The target is subunit 1 of a bacterial molybdopterin converting factor.

Target sequence: MKIEIRLFATFREGRFKKEVWDLPEGTKVIDVLNRLGIKPEEIAILLVNGLDAEPDRVLKDGDYISLFPPVGGG

Starting nanobody, numbered sequentially along its chain: QWQLVESGGGLVQAGGSLRLSCTASGFPVSSVRMGWYRQTAGNEREWVAFILPNGSTYYADSVKGRFTISRDNAKNTVYLQMNSLKPEDTAVYYCAAYDKASKRHSWGQGTPVTVSS

Backbone model:
Amino acid sequence: MKIEIRLFATFREGRFKKEVWDLPEGTKVIDVLNRLGIKPEEIAILLVNGLDAEPDRVLKDGDYISLFPPVGGG
Amino acid sequence: QWQLVESGGGLVQAGGSLRLSCTASGFPVSSVRMGWYRQTAGNEREWVAFILPNGSTYYADSVKGRFTISRDNAKNTVYLQMNSLKPEDTAVYYCAAYDKASKRHSWGQGTPVTVSS
């Protein structure tokens, strides 16, 4: 299945702004975070298809994930 | 109980401006993530702007440079200043509060904005 990953602010540094990954069915948000090297506690806003979601969310084909850090040192 | 009441929507010509207001009760607006979403008929709700408890802001690419989210803690109110409006900005705008600890959204009833060409 194809999943789009959108990164914001400092999450882009050394990575990308947006990529599409081809992932196995049953892949969860947390599996994507692990591959990115991003821990859940580093994330201020985690969205799937524009709505708040949890790391244990199972992804579907065509989903997009948006990840935002606590900009400004919160 | 948490309540959010939006106001300030209306009809405006392209290139015009509006300021949306969202007054909260039951919690301080500075204690949670506040945001604005919008929805057009037949489509899913999309985020527009966020303000974090620490005051940091985020904007969707389609509105960056034209919209500004802010808050007035004394009035327990969040604003969305919308400048250089385009017909594509026509939607119902919703104020939202998200409590990460309980994983709960609170939504207002929405305020419609129509931008005529």

All structures and outcomes here are computed predictions of the binding interface, and none has been measured.

## Variant 1: Y98R

Y98, in the binder's CDR3, rests against target D52. Swapping it for arginine is predicted to improve binding. R98 keeps that contact and forms salt bridges with target D52 and E54, although binder H105 loses its hold on D52. A positive side chain probably suits this acidic loop better than a neutral ring does. Y98R is carried forward.

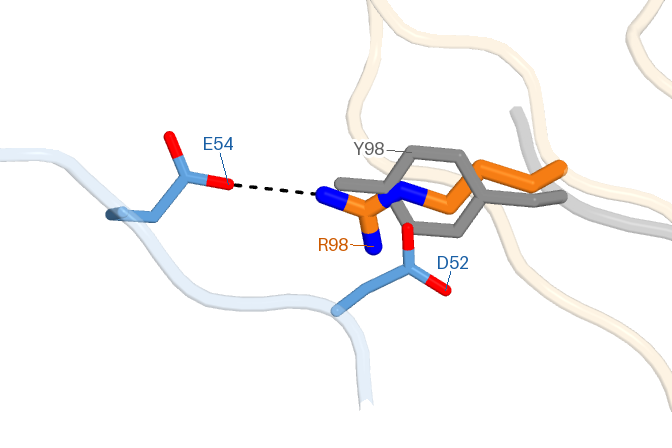
Y98R beside target D52 and E54, with the old side chain in gray, the new one in orange and target residues in blue. Throughout, dashed lines are the polar contacts of just the one model drawn; the text follows the consensus of the predictions, so the two can differ.

## Variant 2: H105T

With R98 in place, H105 in CDR3 has no steady partner on the target. Threonine here is predicted to be advantageous. T105 hydrogen-bonds to target D52, while binder K103 gives up its salt bridge to target E54. The small hydroxyl side chain may fit beside the arginine more easily than a histidine ring. The best design so far becomes Y98R+H105T.

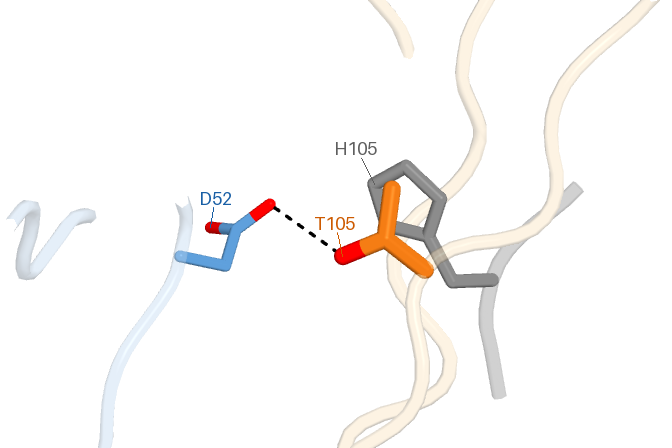
H105T shown with target D52.

## Variant 3: F50L

F50 in CDR2 covers I45 and L47, hydrophobic residues on a target strand. With leucine in its place, predicted binding is sharply reduced. L50 still meets I45 but no longer reaches L47, suggesting that the broad aromatic ring is needed to span the patch. F50 stays.

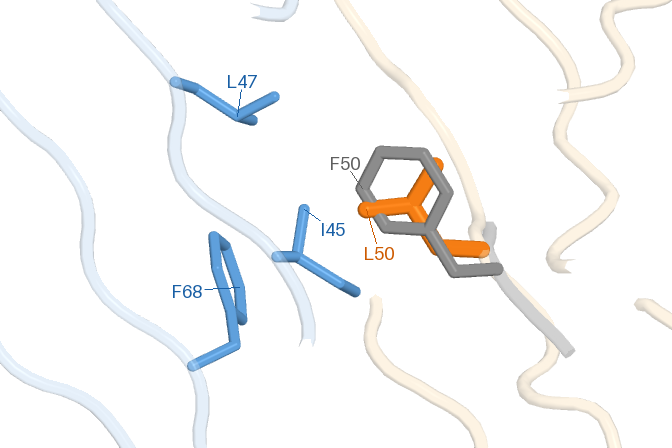
F50L shown with target I45, L47 and F68.

## Variant 4: S56G

S56 in CDR2 lies against V71, near the target's C-terminus. Removing its side chain with a swap to glycine is predicted to improve binding. G56 only grazes target V71 and G72, so the contacts do not explain the gain, though glycine's backbone freedom might help the loop settle. The best design so far is now Y98R+H105T+S56G.

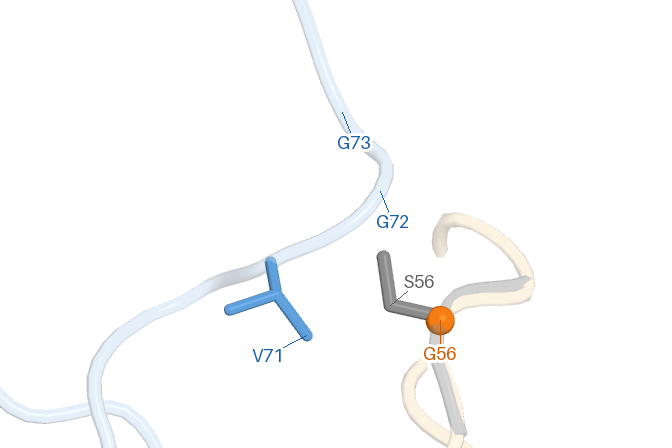
S56G near target V71, G72 and G73.

## Variant 5: Y58E

Y58 in CDR2 contacts target A9, F68 and V71 and hydrogen-bonds to the backbone of target P69. Glutamate at this position is predicted to be severely damaging. The variant cannot be placed reliably on the target, so its contacts are unknown. A plausible cause is the exchange of a large ring for a charge in largely nonpolar surroundings. The swap is dropped.

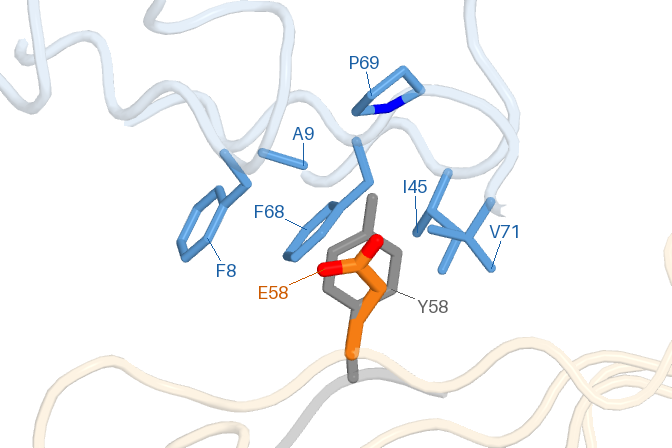
Y58E shown with target F8, A9, I45, F68, P69 and V71.

## Variant 6: R98N

In the best design so far, binder R98 leans on target D52 and forms a salt bridge with target E54. Shortening it to asparagine is predicted to impair binding greatly. N98 touches and hydrogen-bonds to D52, and binder K103 regains its bridge to E54. However, binder T105 loses its bond to D52, and binder W47 and L52 lose target L47 and P70, respectively. A neutral amide seems a poor substitute for arginine's charge and reach, and R98 is kept.

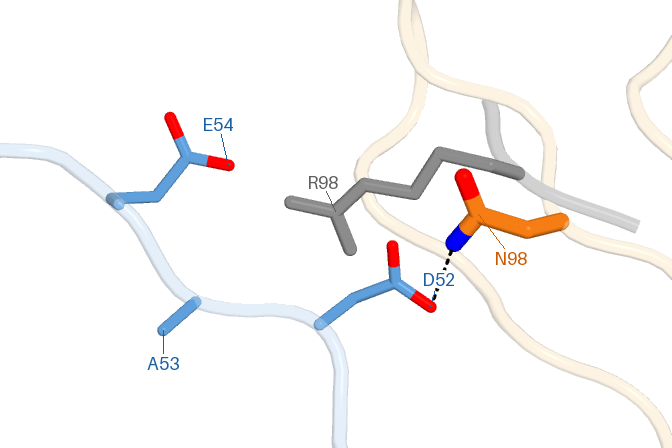
R98N beside target D52, A53 and E54.

## Variant 7: F50M

Methionine replaces binder F50, the ring lying across target I45 and L47. Predicted binding is much reduced. M50 touches target I45 and F68 but misses L47. Among other rearrangements, binder framework residue Y37 loses its hydrogen bond to the backbone of target G50. As with leucine, hydrophobicity alone appears insufficient without the ring's shape. F50 is retained.

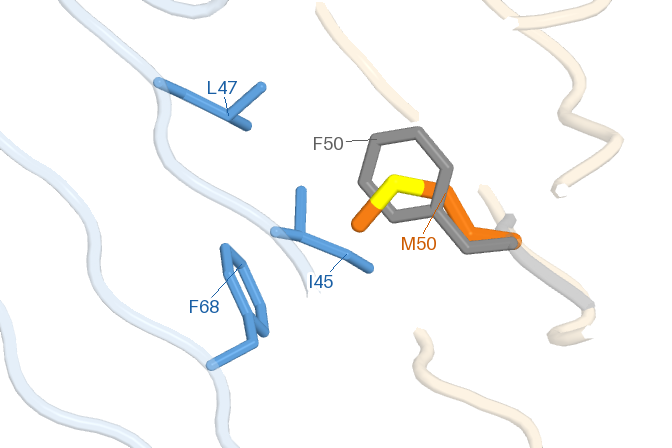
F50M beside target I45, L47 and F68.

## Variant 8: R98S

This swap puts serine in place of binder R98, the partner of target D52 and E54. It is predicted to be strongly damaging. S98 hydrogen-bonds to D52, but the salt bridge to E54 is gone and binder L52 parts from target P70. The likely lesson is that a short polar group cannot replace a charge pair here. The design keeps R98.

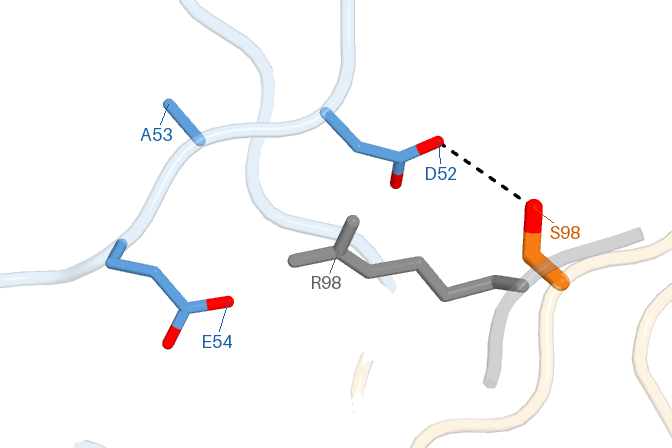
R98S shown with target D52, A53 and E54.

## Variant 9: K103N

K103 in CDR3 lies along target E54, without a salt bridge in the best design so far. A swap to asparagine reduces predicted binding by a wide margin. N103 still touches E54, while binder Y37 loses its bond to target G50 and binder Y58 picks up target I45. The local contacts explain little, but lysine's charge may attract the acidic loop even without a direct bridge. K103 stays.

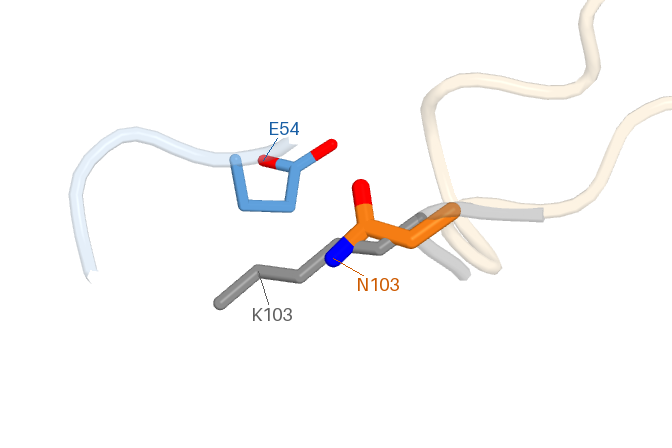
K103N next to target E54.

## Variant 10: L52M

Binder L52, in CDR2, nestles against target A44, I45 and P70. Methionine is predicted to impair binding substantially. Of those partners M52 retains only I45, and binder Y37 and Y58 lose their links to target G50 and A9, respectively. Contacts gained elsewhere, including a salt bridge from binder R98 to target D52, do not compensate. Branched leucine probably fills this spot better than a flexible, unbranched chain, and it is kept.

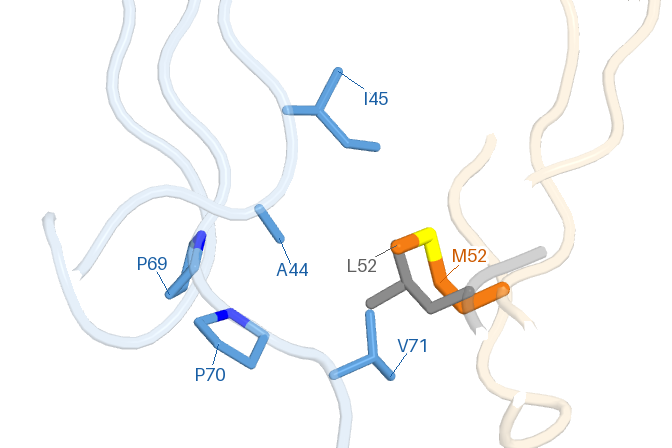
L52M among target A44, I45, P69, P70 and V71.

## Variant 11: R98D

Aspartate reverses the charge of binder R98, which faces target D52 and E54. Predicted binding is greatly reduced. D98 makes no salt bridge and sets its negative charge close to that of D52, so repulsion probably adds to the loss of attraction. The swap is discarded.

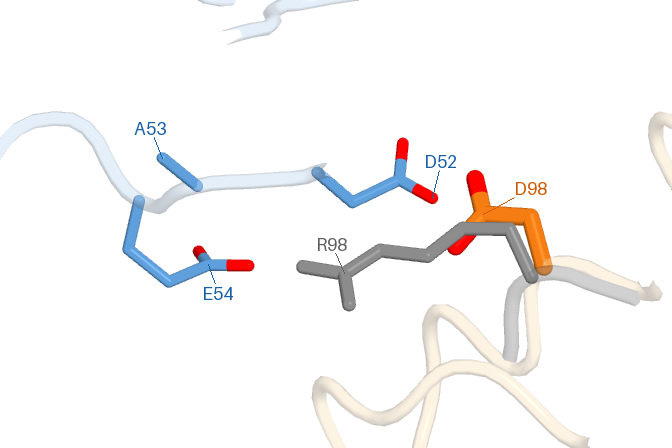
R98D near target D52, A53 and E54.

## Variant 12: T57V

T57 in CDR2 makes only glancing contact with target V71. Valine, similar in shape but lacking the hydroxyl, is predicted to be tolerated, with essentially no change in binding. V57 is just as marginal a neighbor of V71, which suggests that this side chain contributes little to the interface. The best design so far keeps T57.

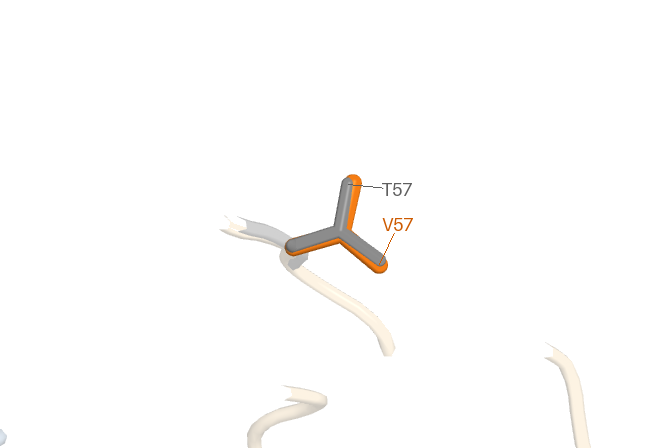
T57V, with no target residue near enough to be drawn.

## Variant 13: R33Y

R33 in CDR1 rests on target I45 and forms a salt bridge with target D52. Tyrosine here is predicted to be highly damaging. The binder shifts, with Y33 meeting target I45, F68, P69 and V71 and hydrogen-bonding to the P69 backbone. New framework contacts also form, but the salt bridge disappears, and binder F50 and L52 lose target L47 and A44, respectively. The charge pair may hold the binder in register in a way the added contacts cannot. R33 stays.

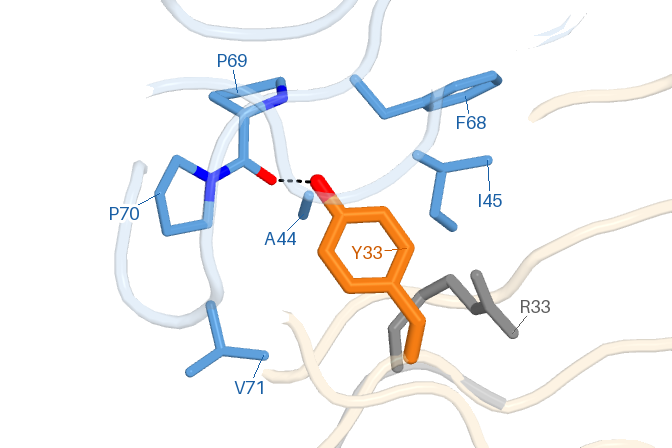
R33Y with target A44, I45, F68, P69, P70 and V71, the old binder overlaid on the new pose.

## Variant 14: Y58V

Valine replaces binder Y58, which reaches target A9, F68, V71 and the P69 backbone. The swap is predicted to impair binding heavily. V58 holds on to F68 and V71 but loses A9 and the hydrogen bond, and binder Y37, W47 and L52 also shed contacts. Valine matches the nonpolar surface but is probably too short for tyrosine's role. Y58 is retained.

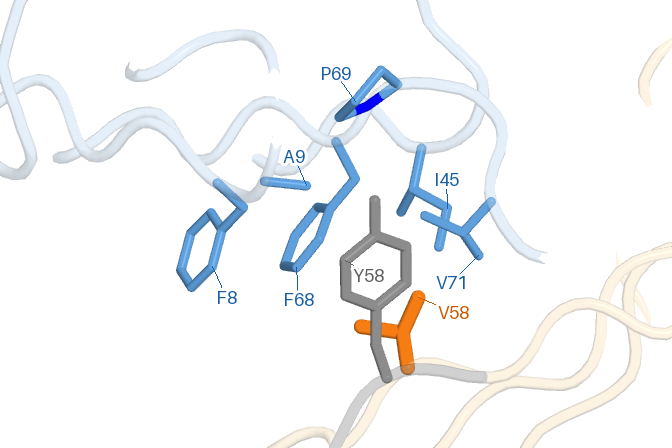
Y58V beside target F8, A9, I45, F68, P69 and V71.

## Variant 15: Y58P

The same binder tyrosine, bonded to target P69 and touching target A9, F68 and V71, becomes proline. Predicted binding is steeply reduced. P58 contacts only F68, binder L52 loses target A44 and P70, and binder T105 loses its bond to target D52. Besides removing the aromatic ring and hydroxyl, proline may distort the local backbone. It is not carried forward.

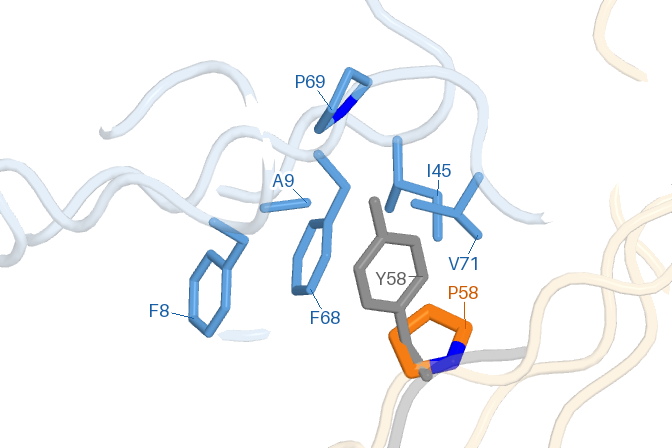
Y58P near target F8, A9, I45, F68, P69 and V71.

## Variant 16: R33F

Binder R33, which contacts target I45 and pairs with target D52, is swapped for phenylalanine. This is predicted to be very damaging. The modelled complex is too uncertain for its contacts to be read. Like tyrosine, phenylalanine cannot form a salt bridge, which supports the idea that this position needs its charge. R33 is kept.

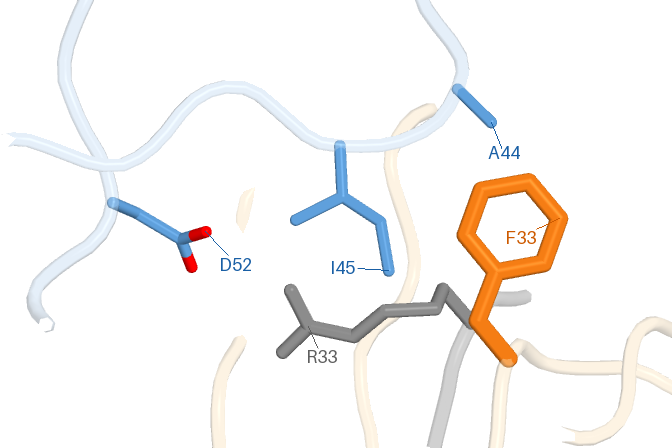
R33F shown with target A44, I45 and D52.

## Variant 17: N54Q

N54 in CDR2 hydrogen-bonds to the backbone of target V71. When it is lengthened to glutamine, predicted binding is about unchanged. Q54 has no lasting contact with the target, so the original bond probably adds little, perhaps because water can take its place. The design keeps N54.

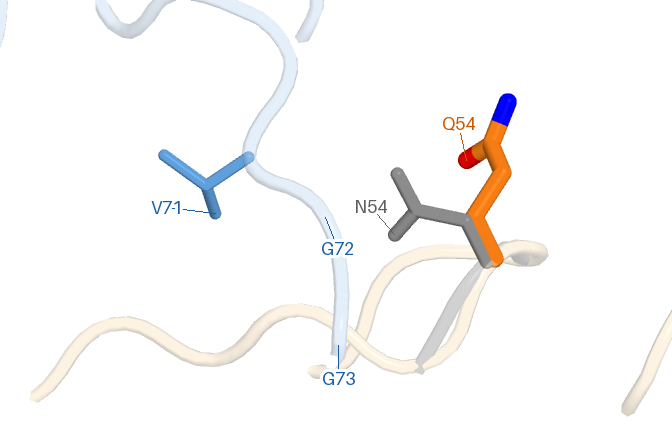
N54Q near target V71, G72 and G73.

## What the predictions favor

The best design overall is Y98R+H105T+S56G. Its predicted binding is greatly improved over the start, and its interface is modelled with confidence.

Final sequence: QWQLVESGGGLVQAGGSLRLSCTASGFPVSSVRMGWYRQTAGNEREWVAFILPNGGTYYADSVKGRFTISRDNAKNTVYLQMNSLKPEDTAVYYCAARDKASKRTSWGQGTPVTVSS

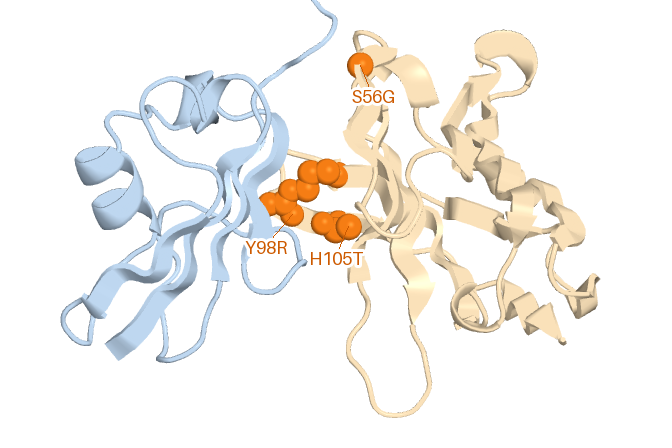
The final complex, with the target in pale blue, the binder in pale orange and the side chains that differ from the start as orange spheres.

Opposite the target's acidic D52 and E54, the predictions favor long, positive side chains: binder R33, R98 and K103, supported by a small hydrogen-bonding T105. They disfavor aromatic rings at 33, short neutral or acidic residues at 98, and asparagine at 103.

On the target's hydrophobic surface, they favor particular shapes. Binder F50 spans target I45 and L47, branched binder L52 fits against target A44, I45 and P70, and binder Y58 combines ring contacts with a hydrogen bond to the backbone of target P69. Binder framework residues Y37, W47 and W107 complete the modelled interface, though no variant tests them.

Near the target's C-terminal tail, the predictions favor glycine at binder position 56 and tolerate conservative swaps at 54 and 57. At binder positions 50, 52 and 58, they argue against smaller or more flexible replacements, even hydrophobic ones, and against glutamate or proline at 58.